Tuning a minibinder against a DUF1364 domain-containing protein

The starting design is a 93-residue helical minibinder modelled against a DUF1364 domain-containing protein, whose sequence here may represent just one domain. All structures and changes in binding described below are computed predictions, with no measurement behind them.

Target sequence: MIKSVKIRESARNEACSLRVHPQCQDGETVVFCHLQSNYRGMGFKSPDLFGVYGCNWCHSWLDSGKVDMHDQMRALQETQMKLYEKELIQVK

Starting binder: MSEEFLREMRERAKRQMPIVKKKIKEELGEEVEDLTDEELEEIGMLVYTVYYIIYYVVEGFSDDEVDKSGREKFRPFIRQMIKEVKEKKKKES

The two are predicted to dock like this:
């Protein structure tokens, strides 16, 4: 099981992958935002990987259900590739 | 390199697209009558590229069962994205 602490800390100073809010900003407020609970019931071994780098503004919209699924999936792909580049996830 | 890995995942997703589009049309029928094959493929490519990245990283390398399992696990996301495309088309008309 992949430990989420390193993944959560990896968001520090990254670009916001969501980029949906008019006040979207990279860097200081970017955190690893877990996607909505419907991902948790799918039986994946590491559900903590279903998260996206999001700034505080975009994160608030994500939590409020204002981010559509297309943007969530795009952001998820971008974030997964960043985690791969950082070697926080690797091909098994 | 990550670029090669992404390219490989996209290629794997691309090989699945004929089956994915066929299954979408079979399961959703009337819900997708308004969508072009290109719109359906764009949805499928995004979801399945993400799926293969996750499966190869988290679940290990797949066989045919993982490809089938992925279609079942990600169906709700595909359905939601189709709904979003239909809503956007409705607003533009």
């Amino acid at each position: 099981m992949i430990k989420s602490v390193k993944i959560r800390e990896s968001a520090r100073n990254e670009a916001c992958s969501l980029r949906v809010h008019p006040q979207c900003q990279d860097g200081e407020t970017v955190v690893f935002c877990h996607l909505q609970s419907n991902y948790r019931g799918m039986g994946f071994k590491s559900p903590d990987l279903f998260g996206v780098y999001g700034c505080n503004w975009c994160h608030s919209w994500l939590d409020s259900g204002k981010v559509d699924m297309h943007d969530q999936m795009r952001a998820l792909q971008e974030t997964q590739m960043k985690l791969y580049e950082k070697e926080l996830i690797q091909v098994k | 390199m990550s670029e090669e890995f992404l390219r490989e995942m996209r290629e794997r997703a691309k090989r699945q697209m004929p089956i994915v589009k066929k299954k979408i049309k079979e399961e959703l029928g009337e819900e997708v009558e308004d969508l072009t094959d290109e719109e359906l493929e764009e949805i499928g490519m995004l979801v399945y590229t993400v799926y293969y990245i996750i499966y190869y990283v988290v679940e290990g390398f797949s066989d045919d069962e993982v490809d089938k399992s992925g279609r079942e696990k990600f169906r709700p996301f595909i359905r939601q994205m189709i709904k979003e495309v239909k809503e956007k088309k409705k607003k533009e008309s």

The binder meets the target with three helices. On helix 1, Ser2, Phe5 and Leu6 sit against a patch formed by target Met81, Tyr84, Glu85 and Val91. Helix 2 lays a mostly hydrophobic stripe, from Leu46 to Val58, across target residues including Phe44, Leu49, Phe50, Met73 and Gln77. Helix 3 runs from target Met42 and Phe44 toward Asp68, Met69 and His70, presenting Lys73, Phe74, Phe77, Gln80, Met81 and Glu84. Each trial makes one or more replacements in the best design so far, called the baseline, and is compared with it.

1. With p.Glu84Lys + p.Lys88Phe, predicted binding is reduced. In the baseline, binder Glu84 packs against target Asp68 and Met69 and hydrogen-bonds to the backbone of Met69 and His70, while binder Lys88 only grazes Asp68. A lysine at 84 would remove the like-charge pairing with Asp68, but its side chain cannot accept hydrogen bonds. That loss may matter, although the variant has no reliable modelled placement and the two replacements cannot be separated.

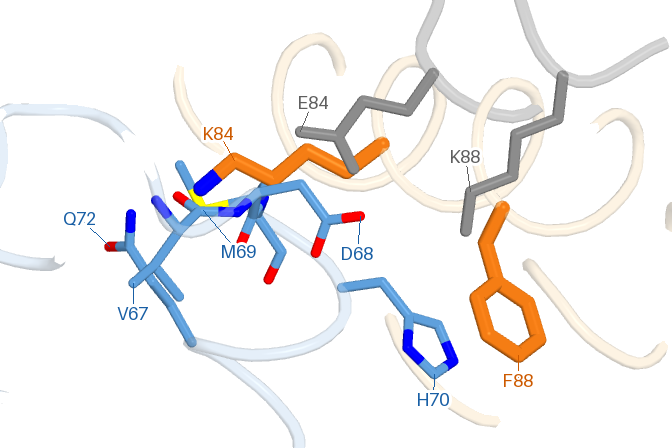
The p.Glu84Lys + p.Lys88Phe variant laid onto the baseline pose near target Asp68, Met69 and His70, with old side chains gray, new ones orange and target residues blue. Each close-up shows one of several predicted models, with close polar atoms joined by dashes; the description keeps to bonds found in a majority of the models.

2. The replacement p.Glu72Lys leaves predicted binding essentially unchanged. Neither side chain at this helix 3 position keeps a contact with the target, which probably explains why reversing the charge is tolerated. Binder Lys73 loses its packing against target Phe44 at no evident cost. The baseline stays.

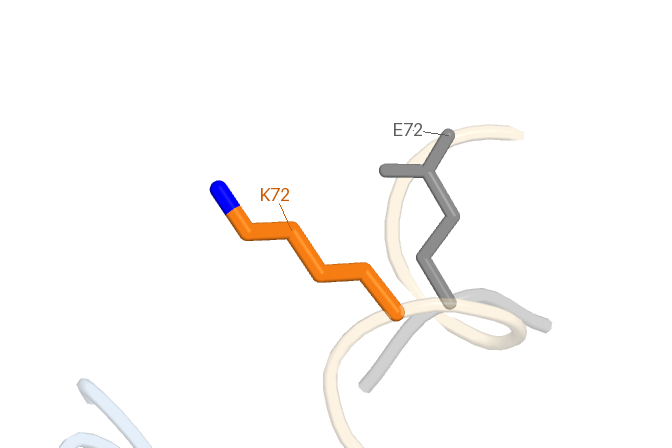
The site of p.Glu72Lys, with no target residue near enough to draw.

3. For p.Phe61Asp, the predicted effect is neutral. Binder Phe61 lies in a loop with no lasting target contact, and the aspartate only brushes target Lys45. Binder Glu59 gains a backbone hydrogen bond to that lysine, but neither this bond nor the added negative charge seems to count for much, and the replacement is not kept.

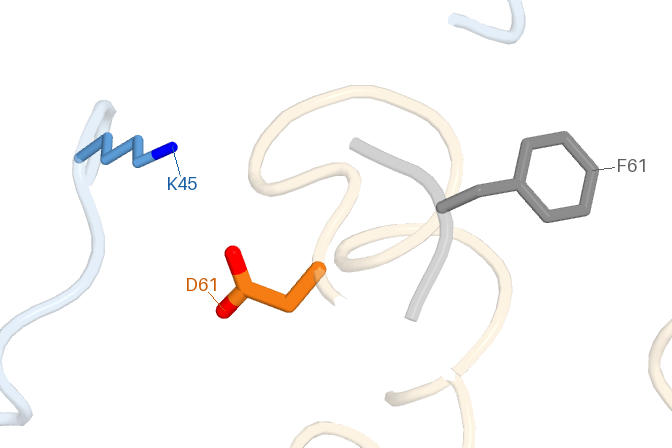
A view of p.Phe61Asp beside target Lys45, with the old binder laid onto the new pose.

4. The p.Glu84Tyr variant ranks worse. Tyrosine removes the negative charge beside target Asp68 and offers more packing surface, yet the binder can no longer be placed with confidence. A bulky phenol is probably a poor substitute for a carboxylate that reaches the backbone of target Met69 and His70.

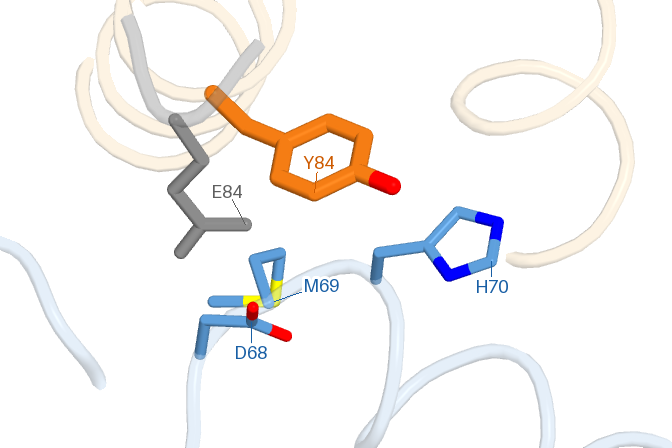
The replacement p.Glu84Tyr with target Asp68, Met69 and His70.

5. Making p.Met81Ala is expected to reduce affinity. Binder Met81, on helix 3, rests against target Met69 and His70 in the baseline. The variant gives no dependable pose, but trimming a long, flexible side chain to a methyl group would plausibly leave a gap in that packing.

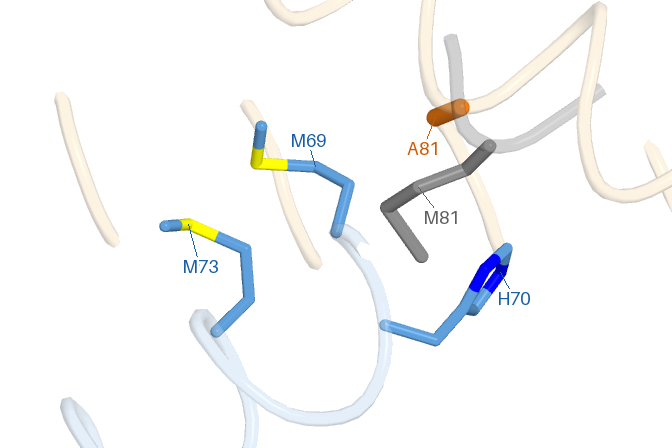
The replacement p.Met81Ala facing target Met69, His70 and Met73.

6. The predicted effect of p.Glu84Asn is negative. Asparagine is neutral and can form hydrogen bonds, but it is shorter than glutamate and a weaker acceptor. It may fail to hold the backbone of target Met69 and His70, though the variant's position is too uncertain to show this.

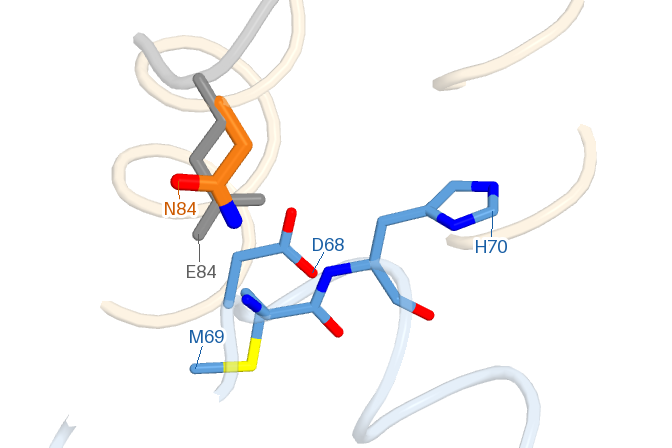
The p.Glu84Asn variant laid onto the baseline pose by target Asp68, Met69 and His70.

7. Together, p.Phe74Tyr + p.Gln80Arg rank worse than the baseline. Binder Phe74 originally lies against target Phe44, and binder Gln80 against target Met69. Adding a hydroxyl or a charge beside these nonpolar groups could be costly, but without a trustworthy pose or separate variants, neither replacement can be singled out.

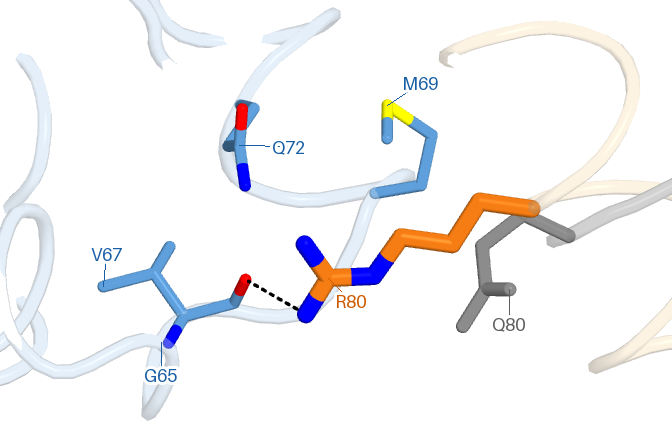
The p.Gln80Arg site with target Gly65, Val67, Met69 and Gln72.

8. Predicted binding is reduced by p.Phe77Leu. The ring of binder Phe77 spans target Tyr39, Met42, Met69 and Met73, a setting that suits an aromatic group because methionines pack well against rings. Leucine is still hydrophobic but presumably covers this patch less fully. No convincing pose emerges to check that reading.

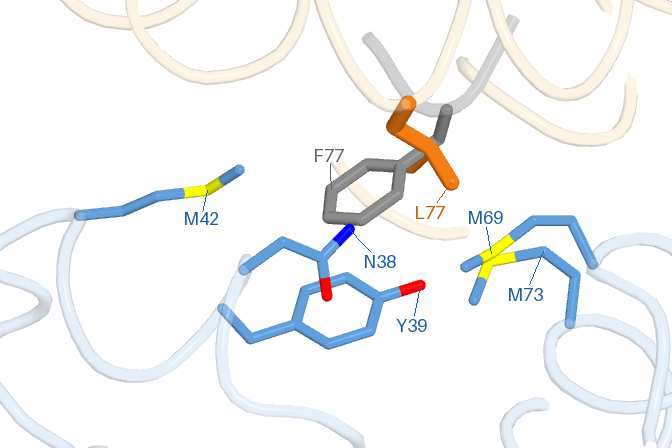
The replacement p.Phe77Leu among target Tyr39, Met42, Met69 and Met73.

9. With p.Tyr56Lys, predicted binding is improved. Binder Tyr56, on helix 2, has no stable target contact, whereas the lysine packs against target Val91, presumably through its hydrocarbon stem. Binder Thr49 also gains a hydrogen bond to target Gln77. Meanwhile, binder Phe5 leaves target Met81, binder Lys73 leaves target Phe44, and binder Val58 loses its backbone hydrogen bond to target Lys92. The benefit may therefore reflect a resettling of the interface as much as the new contact. Lys56 joins the baseline.

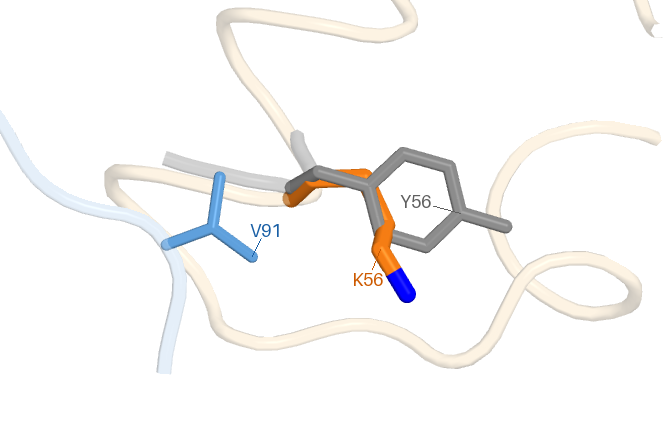
The replacement p.Tyr56Lys next to target Val91.

10. The p.Glu84Val variant ranks far worse. Valine has no side-chain acceptor for the backbone of target Met69 and His70, and its branched shape is less comfortable in a helix. Either could contribute, and the modelled complex has no well-defined arrangement.

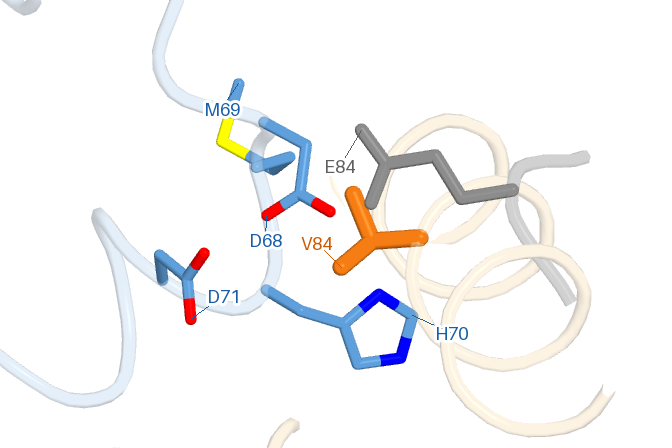
The p.Glu84Val variant laid onto the baseline pose near target Asp68, Met69, His70 and Asp71.

11. For p.Lys73Leu, the predicted effect is negative. In this baseline, binder Lys73 only skims target Met42, while leucine packs against it. The contacts do not explain the result, and they show that added hydrophobic packing need not make a better design.

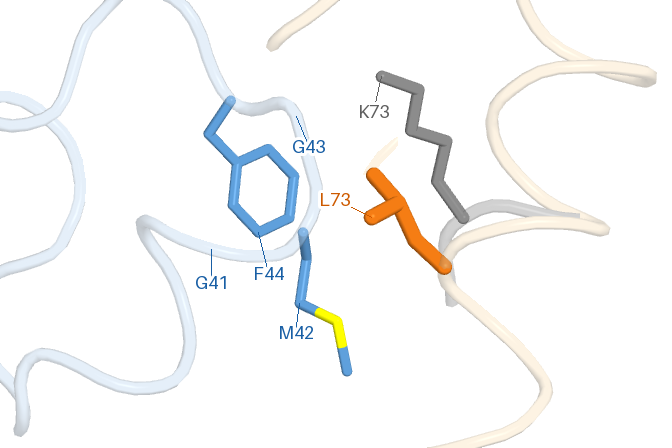
The replacement p.Lys73Leu alongside target Gly41, Met42, Gly43 and Phe44.

12. Making p.Ser2Ala is expected to enhance affinity. Both serine and alanine sit against target Tyr84, so there is no new partner to credit. Alanine favors helices and offers the ring a nonpolar methyl group, either of which might help at the start of helix 1. Ala2 is carried forward with Lys56.

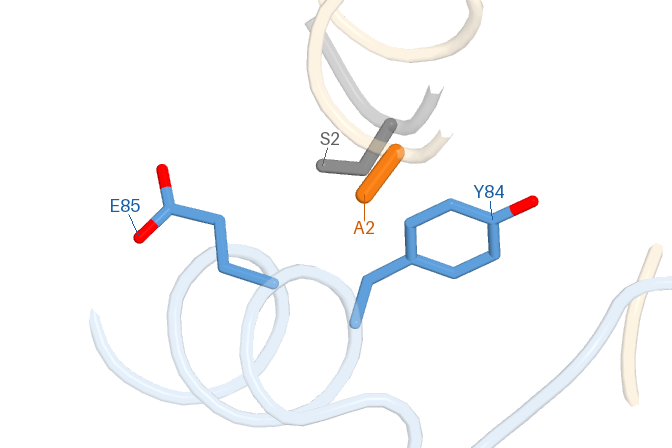
The replacement p.Ser2Ala beside target Tyr84 and Glu85.

13. Predicted binding is greatly reduced by p.Val57Ala + p.Glu59Arg. Binder Val57 contacts target Leu49, Ile89 and Gln90, and alanine retains only Ile89. Binder Glu59 lightly touches target Phe44 and Lys45, while arginine holds no contact, and binder Phe74 also comes away from Phe44. Lost packing and a positive charge near target Lys45 are both plausible causes, but their shares are unknown.

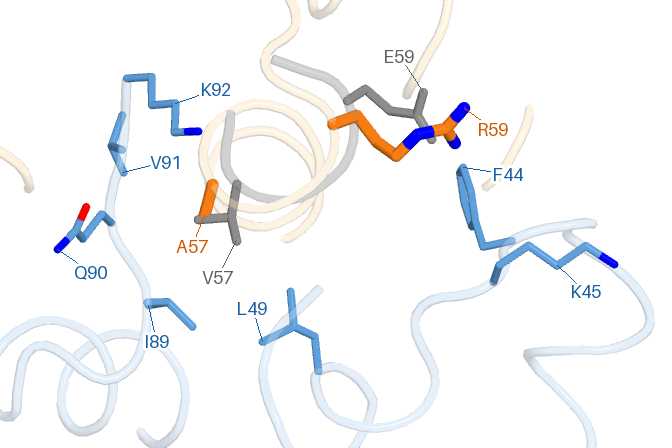
The pair p.Val57Ala + p.Glu59Arg with target residues including Phe44, Lys45, Leu49, Ile89 and Gln90.

14. The combination p.Tyr55Phe + p.Met81Phe has a strongly negative predicted effect. In the baseline, binder Tyr55 leans on target Phe44, and binder Met81 fits against target Met69, His70 and Met73. One replacement removes a hydroxyl and the other swaps a flexible chain for a rigid ring. The variant cannot be placed reliably, and this trial alone does not say which matters.

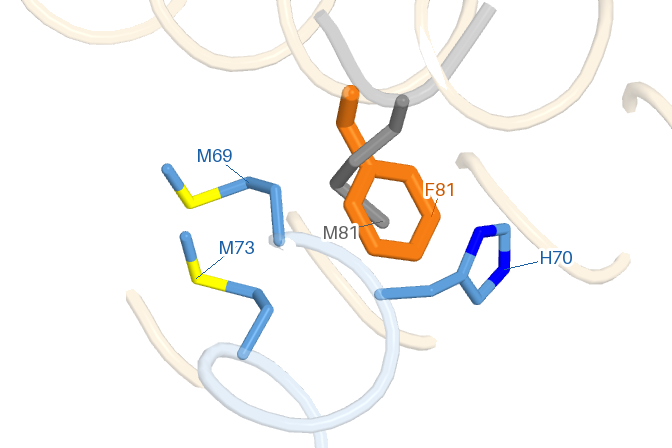
The p.Met81Phe site laid onto the baseline pose by target Met69, His70 and Met73.

15. On its own, p.Tyr55Phe leaves predicted binding about the same. The ring still meets target Phe44, and binder Phe74 picks up a contact with target Met73. The hydroxyl appears dispensable, which points to p.Met81Phe as the likely problem in the previous trial, perhaps through crowding. The baseline keeps Tyr55.

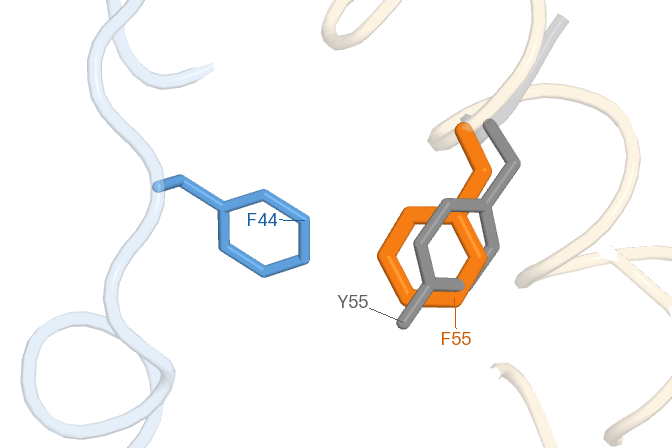
The replacement p.Tyr55Phe beside target Phe44.

16. The replacement p.Glu84Leu is expected to reduce affinity sharply. No credible pose is found. Leucine suits a helix well, so poor helix formation is unlikely to be the common fault at binder position 84. The simpler inference is that every substitute lacks the carboxylate that bonds to the backbone of target Met69 and His70.

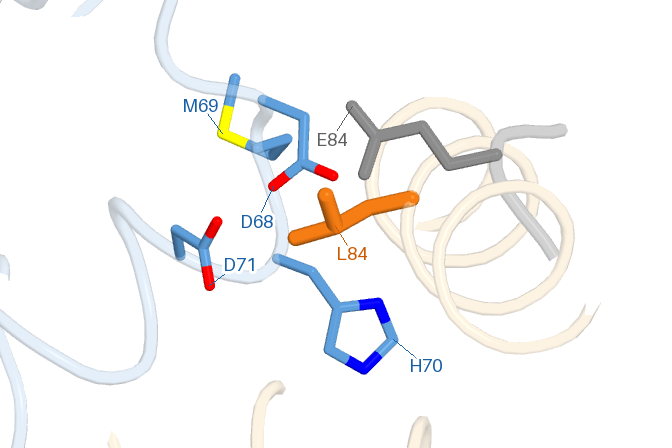
The p.Glu84Leu variant laid onto the baseline pose near target Asp68, Met69, His70 and Asp71.

17. With p.Met1Ser + p.Ser93Ala, the design ranks better. These are the binder's two ends, and neither keeps a target contact before or after. Elsewhere, binder Val57 gains packing against target Tyr84, while binder Lys56 loses target Val91. The contacts offer no clear explanation, and neither replacement can be credited alone. Both enter the baseline.

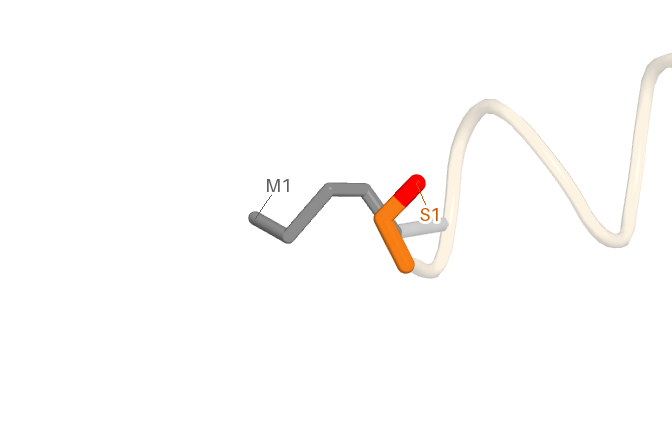
The site of p.Met1Ser, with no target residue near enough to draw.

18. The predicted effect of p.Phe77Gln is negative. Glutamine still reaches target Met42, Met69 and Met73 but loses Tyr39. Binder Tyr51 and Lys56 gain packing against target Met42 and Val91, respectively, while binder Ile54, Val57 and Val58 lose their respective contacts with target Gln80, Tyr84 and Lys45. Taken with the leucine result, this suggests that the patch prefers a broad aromatic ring.

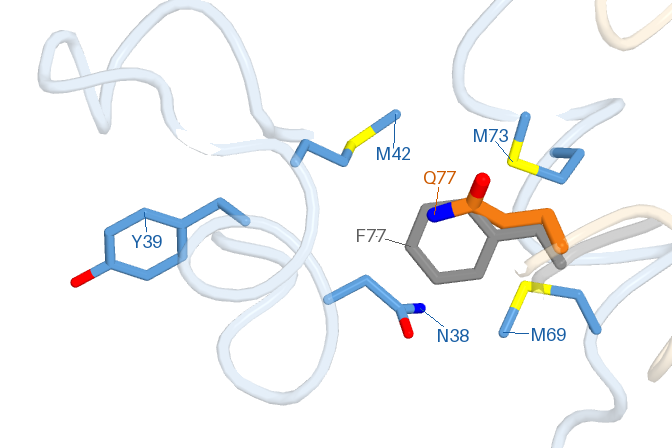
The replacement p.Phe77Gln among target Tyr39, Met42, Met69 and Met73.

19. Predicted binding is reduced with p.Glu59Phe + p.Phe77Gln. Binder Glu59 packs against target Phe44 and Lys45 in this baseline, and phenylalanine keeps only Phe44. Binder Gln77 holds target Met69 and Met73 but misses Tyr39 and Met42. Binder Tyr51 and Lys56 make the same gains as in the previous trial, while Val57 loses target Leu49 and Tyr84, and Val58 loses target Lys45. Since p.Phe77Gln is unfavorable alone, all that can be said of p.Glu59Phe is that it does not rescue it.

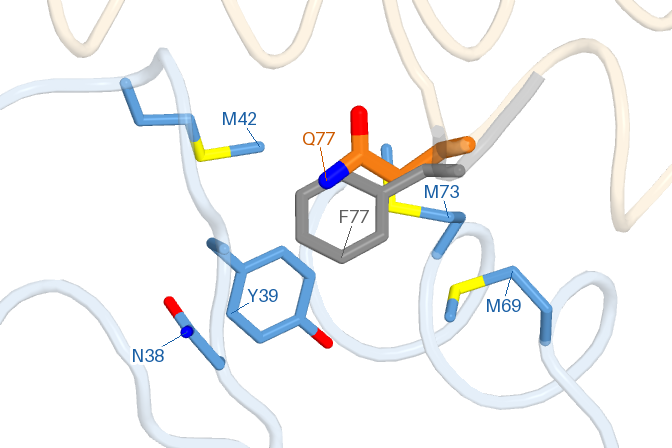
The p.Phe77Gln site in the paired variant, with target Tyr39, Met42, Met69 and Met73.

The best design is the one from trial 17, carrying p.Met1Ser + p.Ser2Ala + p.Tyr56Lys + p.Ser93Ala. It ranks far better than the start, and its interface is predicted with confidence.

Final binder: SAEEFLREMRERAKRQMPIVKKKIKEELGEEVEDLTDEELEEIGMLVYTVYYIIYKVVEGFSDDEVDKSGREKFRPFIRQMIKEVKEKKKKEA

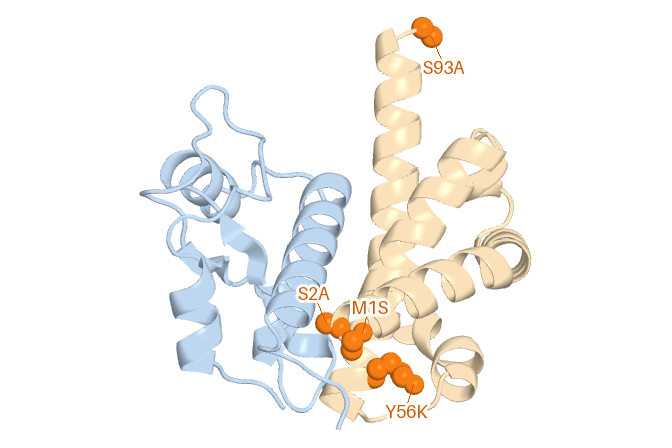
The whole final complex, with the target pale blue, the binder pale orange and the side chains that differ from the start as orange spheres.

The predictions favor a binder that preserves the central contacts of helix 3. Position 84 wants glutamate, hydrogen-bonded to the backbone of target Met69 and His70 despite the nearby Asp68; lysine, tyrosine, asparagine, valine and leucine all fare worse. Position 77 favors phenylalanine over leucine or glutamine across target Tyr39 and the surrounding methionines. Position 81 favors methionine, with alanine apparently too small and phenylalanine probably too bulky or rigid.

On helix 2, the favored design keeps hydrophobic Leu46, Val50, Ile53, Ile54, Val57 and Val58, though none is tested alone, and either tyrosine or phenylalanine at 55 serves against target Phe44. The predicted gains come from the margins: lysine at 56, alanine at 2 against target Tyr84, and the paired changes at the chain ends. The predictions argue against leucine at binder position 73, against combining Ala57 with Arg59 or Tyr74 with Arg80, and above all against giving up the backbone hydrogen bonds of Glu84 to relieve an apparent charge clash.